# A nanobody against a helix-hairpin-helix protein

The target, a helix-hairpin-helix domain-containing protein from Gammaproteobacteria: MAAKTQVDINKADAATLALALDGVGMAKAQDIVAHREKIGEFKSLEDLEQVRGIGPATIARNRDKILILPKE

The starting nanobody: QVQLQESGGGLVQAGGSLRLSCAVSGSGFTLDEVDWYRQAPGKQRELVASLSSDGTTYYADSVKGRFTITRDNAKNTVYLQMNSLKPEDTAVYYCHALVFGDDDPYDTDDYWGQGTQVTVSS

Predicted complex (target, then binder):
Amino acid sequence: MAAKTQVDINKADAATLALALDGVGMAKAQDIVAHREKIGEFKSLEDLEQVRGIGPATIARNRDKILILPKE
Amino acid sequence: QVQLQESGGGLVQAGGSLRLSCAVSGSGFTLDEVDWYRQAPGKQRELVASLSSDGTTYYADSVKGRFTITRDNAKNTVYLQMNSLKPEDTAVYYCHALVFGDDDPYDTDDYWGQGTQVTVSS
């Protein structure tokens, strides 16, 4: 049931992101976390392109796995 | 085309050591990150160690102090030195590489090795 499993891009820790997202290892997952803490939360999937090494192909592979919710 | 060649697995007694290698070959790419994962029978795959291009490392708590990941940039090869091995380390170990193609500096491609069996006997 992989299509029902989503990670909250604005809350999940780096280890969770690395395990859940295809083509995302630990270093890239840490960059995702650093971006949302230093720059701001992701408001769309396309905002992920601001992270080095994440582009349209990576986003497309993971579109059904990513949940975008504002940080509380 | 990028290809990964894993090697160094095998059977070893508890307390022993193994060195896994992940050689990344091909042309027209820049190696960005190499991760090692492992999966034991009946268990979920877990992230074991990671090395990024800036030298930053990660180790799972279960292997900290026993495993060391290093890179030989001249050979585009990443090593996982596994010391003080325990039966619980028995798994298939997979190398996962992220690369930038020379024609796409904004998005990485990933490649997986076929896996190498590590078996630690008591």

The site comprises two target loops, D22 to G25 and R52 to G55, and the adjoining helices, which carry M26, A27, K28 and Q30 on one side and A57, T58 and R61 on the other. The nanobody's CDR1 meets A27, K28 and R52, its CDR2 and framework meet M26, and CDR3 reaches across both loops. Numbering is sequential along each chain, without antibody conventions.

All structures and effects on binding here come from prediction, and none has been measured. Each mutant is compared with the parent, the best design up to that point.

## CDR1 and CDR3 along the glycine-rich loops

L98P, in CDR3, is predicted to diminish binding. The parent's leucine rests against target G23, and the mutant cannot be placed reliably. Proline has less reach and constrains the backbone, either of which could disturb this fit.

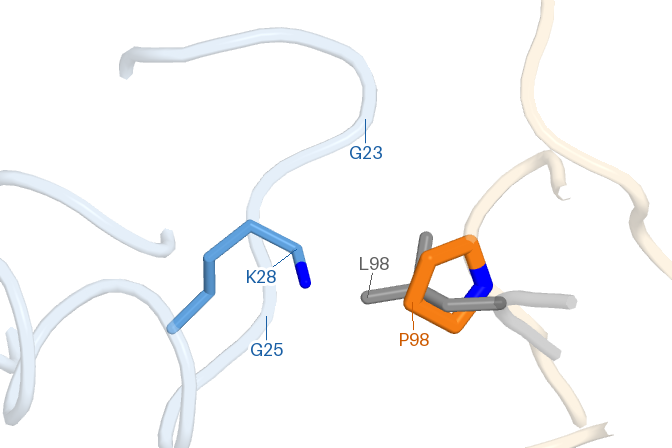
L98P overlaid on the parent's pose near target G23, G25 and K28, with the old side chain gray, the new one orange and target residues blue. In every panel, a dashed line is a polar contact in that particular model; the discussion ignores those that don't recur across predictions.

E33M, D35N, F100S and Y106H together score far below the parent. Gone are the E33 carboxylate, which hydrogen-bonds to the target backbone from M26 to K28, and the F100 ring, which lies against R52 and G53. D35 and Y106 only graze the target. With no dependable model of the complex, the blame cannot be divided.

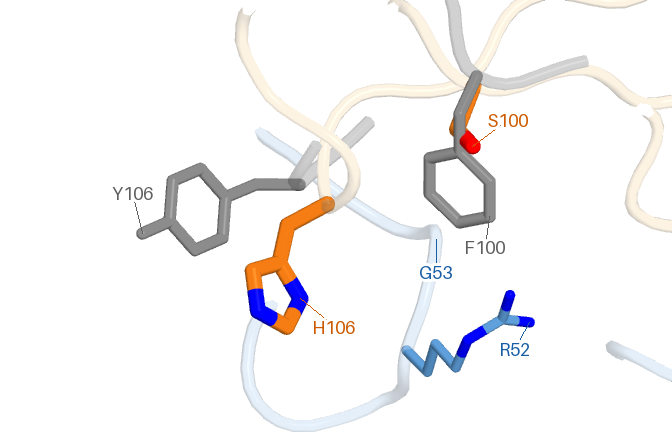
Y106H and F100S overlaid on the parent's pose beside target R52 and G53.

D35T leaves predicted affinity about where it was. The aspartate brushes target G25 and M26, and threonine brushes only M26. Elsewhere, binder L98 gains contact with K28 while binder D110 loses its salt bridge to R61. The parent stays.

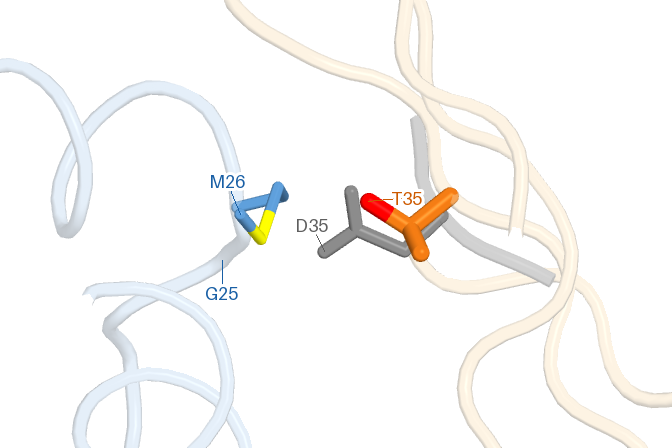
D35T beside target G25 and M26.

Combining D35T with Y58R, L98Q and D107T is expected to reduce affinity sharply, and the binding mode becomes uncertain. D35T alone was neutral, so suspicion falls on the others. Y58R and L98Q put more polar groups against target M26 and G23. D107T removes a carboxylate that hydrogen-bonds to the backbone of G55, A57 and T58 and to the T58 side chain.

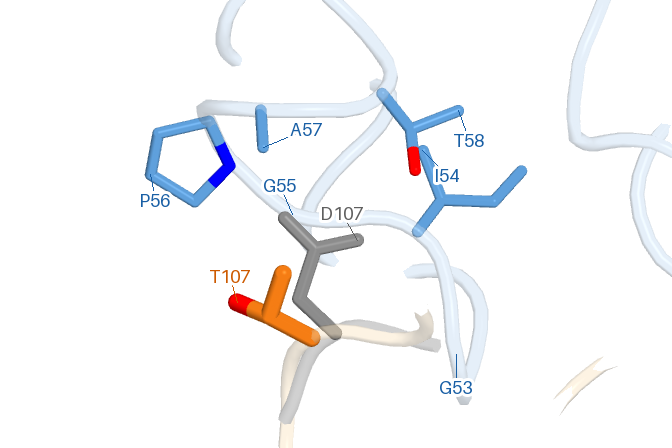
D107T beside the target stretch from G53 to T58.

For E33N alone, the predicted effect is negative, with no trustworthy pose. The glutamate sits against target G25 and A27 at the start of a helix, where exposed backbone NH groups and nearby K28 make a positive environment. A neutral amide probably suits it less well than an acid.

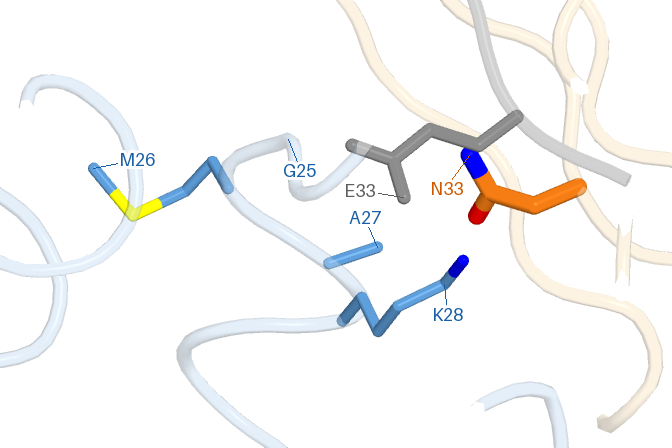
E33N beside target G25, M26, A27 and K28.

L98R scores far below the parent. The model no longer settles on a pose, but leucine's place against target G23 is close to K28, and a long, positive side chain is plausibly both crowded and repelled there.

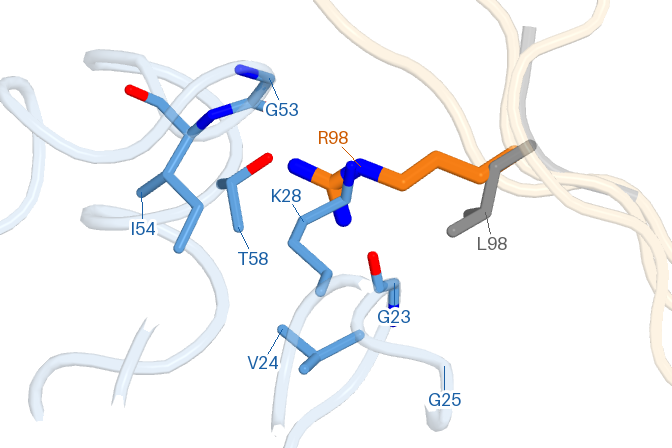
L98R overlaid on the parent's pose among target G23, G25, K28 and G53.

With Y58E, L98G, Y106S and D107H, predicted affinity is much lower. The set removes the side chains that touch target M26 and G23, along with the acid facing G55 to T58. Any of these losses could explain why the complex is poorly defined.

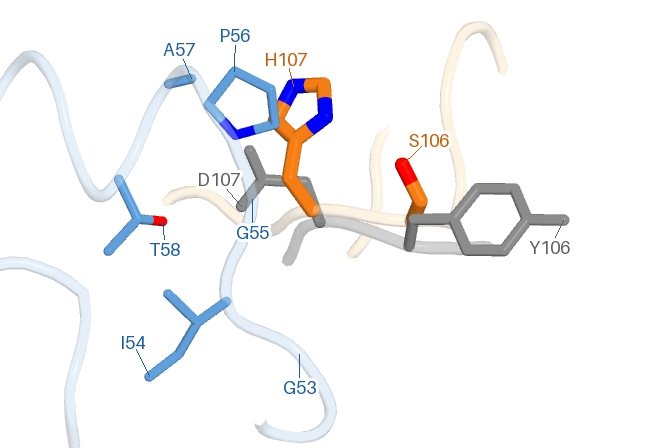
D107H and Y106S beside target G53 to T58.

D35F, Y58M, H96S and D107V are together predicted to diminish binding, again without a reliable pose. H96 has no consistent target contact to lose, but valine at 107 cannot reproduce the aspartate's hydrogen bonds, and phenylalanine at 35 adds bulk near target M26. Neither explanation is tested separately.

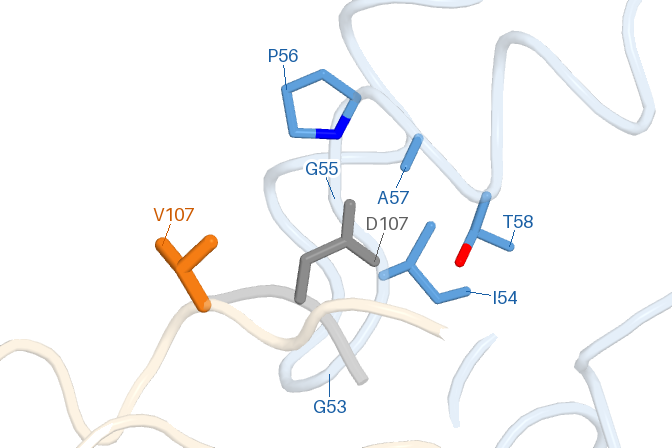
D107V beside target G53 to T58.

## CDR2 and the M26 patch

Y58W is predicted to boost binding, and this mutant becomes the parent. Tryptophan lies against target M26 as tyrosine did, and framework L47 now touches target L19. The broader ring probably offers the flexible methionine a better hydrophobic surface.

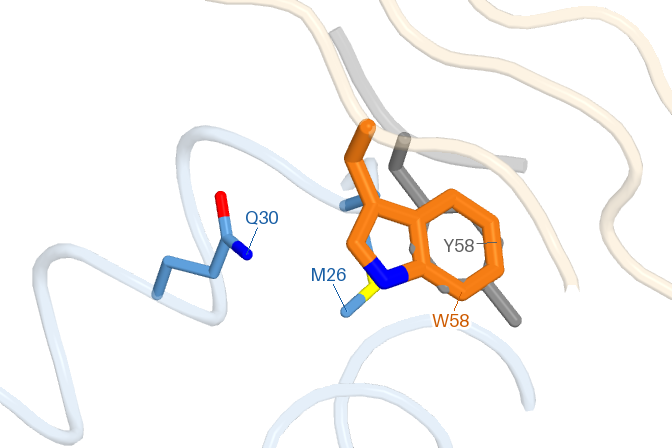
Y58W beside target M26 and Q30.

W58I scores far below this new parent. Isoleucine contacts target A27 and Q30 instead of M26, and the contact between L47 and L19 disappears. In this background, the smaller side chain apparently cannot stand in for the ring, so tryptophan stays.

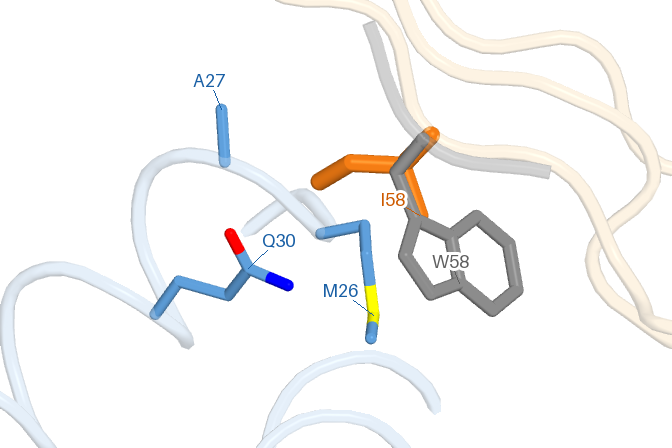
W58I beside target M26, A27 and Q30.

## Around K28, R52 and R61

D32E, in CDR1, is expected to enhance affinity and is carried forward. Both acids form salt bridges with target K28 and R52. The new contacts are elsewhere: binder D35 hydrogen-bonds to the M26 backbone, and L47 reaches target A18. The longer side chain may let the nanobody settle a little differently while preserving the charge pairing.

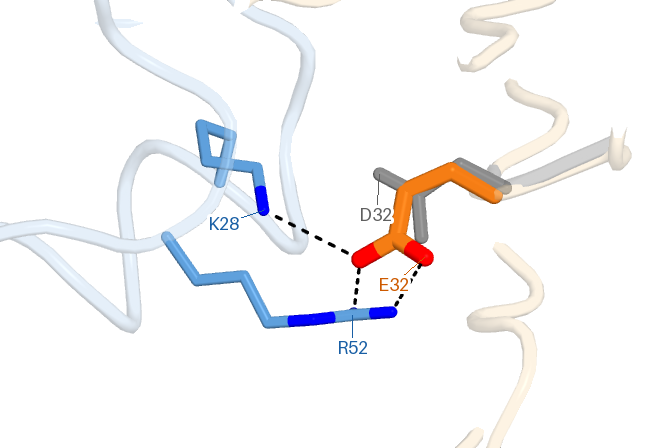
D32E beside target K28 and R52.

For E32Q, S50L, F100V and D107Y together, the predicted effect is strongly negative. The set neutralizes the partner of target K28 and R52, enlarges a small residue against M26, shrinks the side chain on R52 and G53, and removes the acid at G55 to T58. No credible pose remains to tell these effects apart.

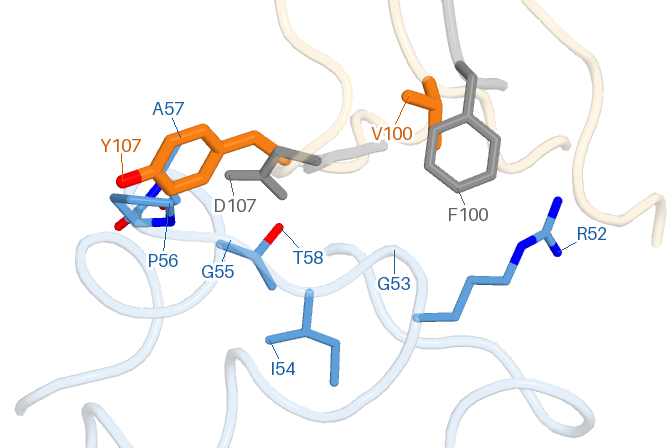
D107Y and F100V overlaid on the parent's pose along target R52 to T58.

L31I scores level with the parent and is not kept. Neither side chain makes lasting contact with the target, consistent with a neutral swap.

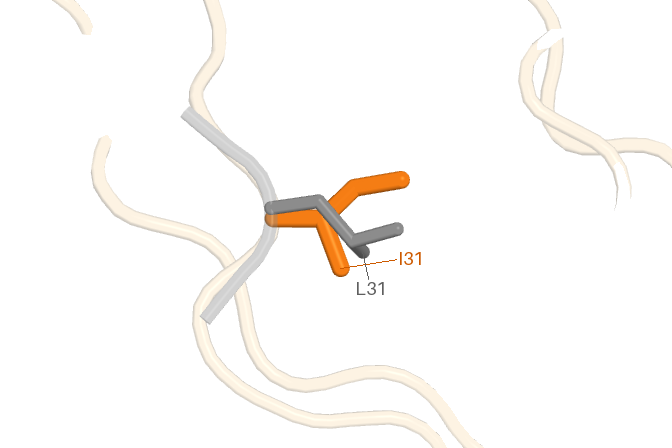
L31I, with no target residue close enough to be drawn.

With E33D, L98I, G101L and D109Y, predicted affinity is higher, and all four pass into the parent. D33 gives up the glutamate's backbone hydrogen bonds but stays against target A27 and forms a salt bridge with K28. I98 touches G25 instead of G23, Y109 gains a contact with R61, and L101 makes no persistent contact.

The rest of CDR3 adds hydrogen bonds, from the Y106 backbone to the target G55 backbone, from T108 to the G23 backbone, and from the T108 backbone to R61. Meanwhile T108 loses its packing against G53, and L47 leaves A18 and L19. A better-seated CDR3 may outweigh those losses, but no single mutation can be credited.

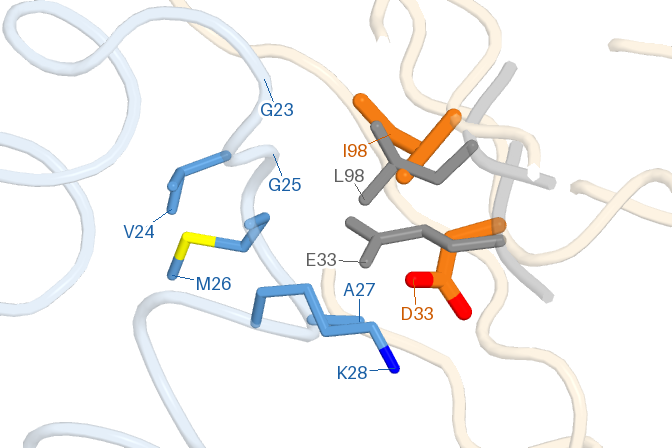
E33D and L98I beside target G23 to K28.

L31I, E32D, D54S and W58I together score above the parent and are adopted. D32 keeps the salt bridges to target K28 and R52, I58 trades M26 for Q30, and binder T108 gains contact with K28. Positions 31 and 54 have no regular target contact before or after. The contacts do not explain the gain, especially as W58I alone scored far lower earlier and E32D reverses an improvement. The effects of these mutations seem to depend on the surrounding sequence.

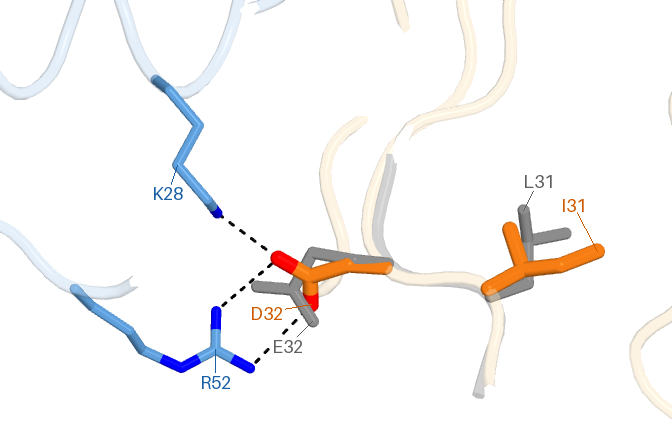
E32D and L31I with target K28 and R52.

D32Q is expected to reduce affinity greatly. Glutamine only skims target R52, and the aspartate's salt bridges are lost. Binder D33 also loses its salt bridge to K28, and I58 leaves Q30. Since glutamine is about the size of glutamate, which served well here, the missing charge is the likely cause.

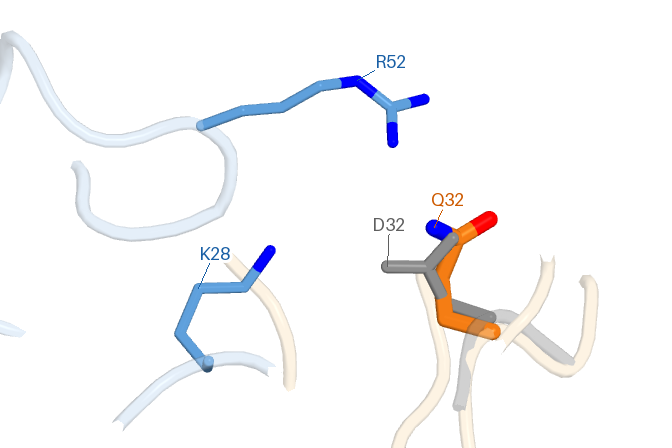
D32Q beside target K28 and R52.

F100V scores far below the parent. Phenylalanine covers target R52 and G53, whereas valine holds no steady contact. A flat ring suits an arginine side chain and the exposed backbone of a glycine, and valine is probably too short to reach them.

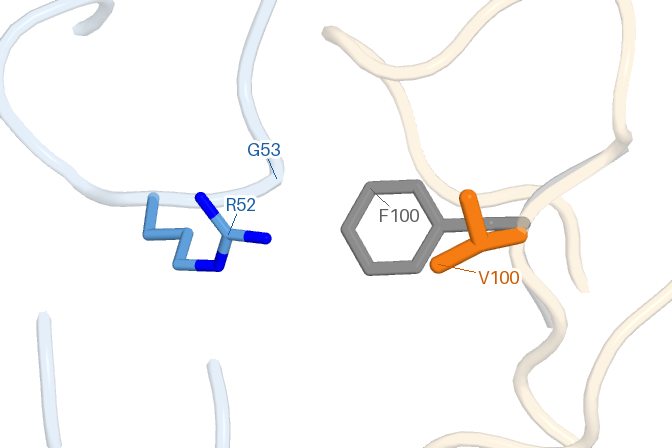
F100V beside target R52 and G53.

## The whole interface

The best design carries L31I, E33D, D54S, Y58I, L98I, G101L and D109Y, with position 32 back at aspartate. It scores far above the starting nanobody, and its interface is predicted with confidence.

Its sequence: QVQLQESGGGLVQAGGSLRLSCAVSGSGFTIDDVDWYRQAPGKQRELVASLSSSGTTIYADSVKGRFTITRDNAKNTVYLQMNSLKPEDTAVYYCHAIVFLDDDPYDTYDYWGQGTQVTVSS

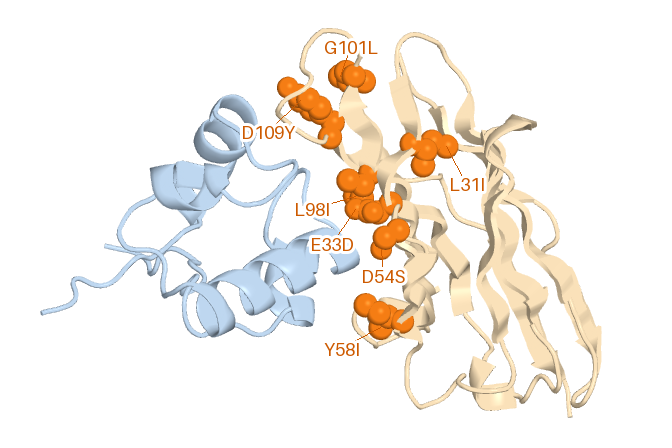
The final complex, with the target pale blue, the binder pale orange and side chains that differ from the start as orange spheres.

The predictions favor acids at binder positions 32 and 33, facing the target's basic K28 and R52 patch. Aspartate and glutamate both appear in improved designs at each position, while neutral amides score lower. They also favor a ring at 100 against R52 and G53, and leucine or isoleucine at 98 beside G23 and G25, where proline and arginine are best avoided.

D107 is worth preserving for its hydrogen bonds at the start of the helix following target G55. Every mutant lacking it scores lower, although it is never changed alone. Around it, Y106, T108 and D110 hydrogen-bond to the backbone of the target's glycine loops, and Y109 lies against R61.

On the other side, binder L47 and S50 meet target M26, D35 bonds to its backbone, and Y37 touches L19. Position 58 is hydrophobic in the favored designs, but its preferred shape depends on context: tryptophan against M26 in one background, isoleucine against Q30 in another.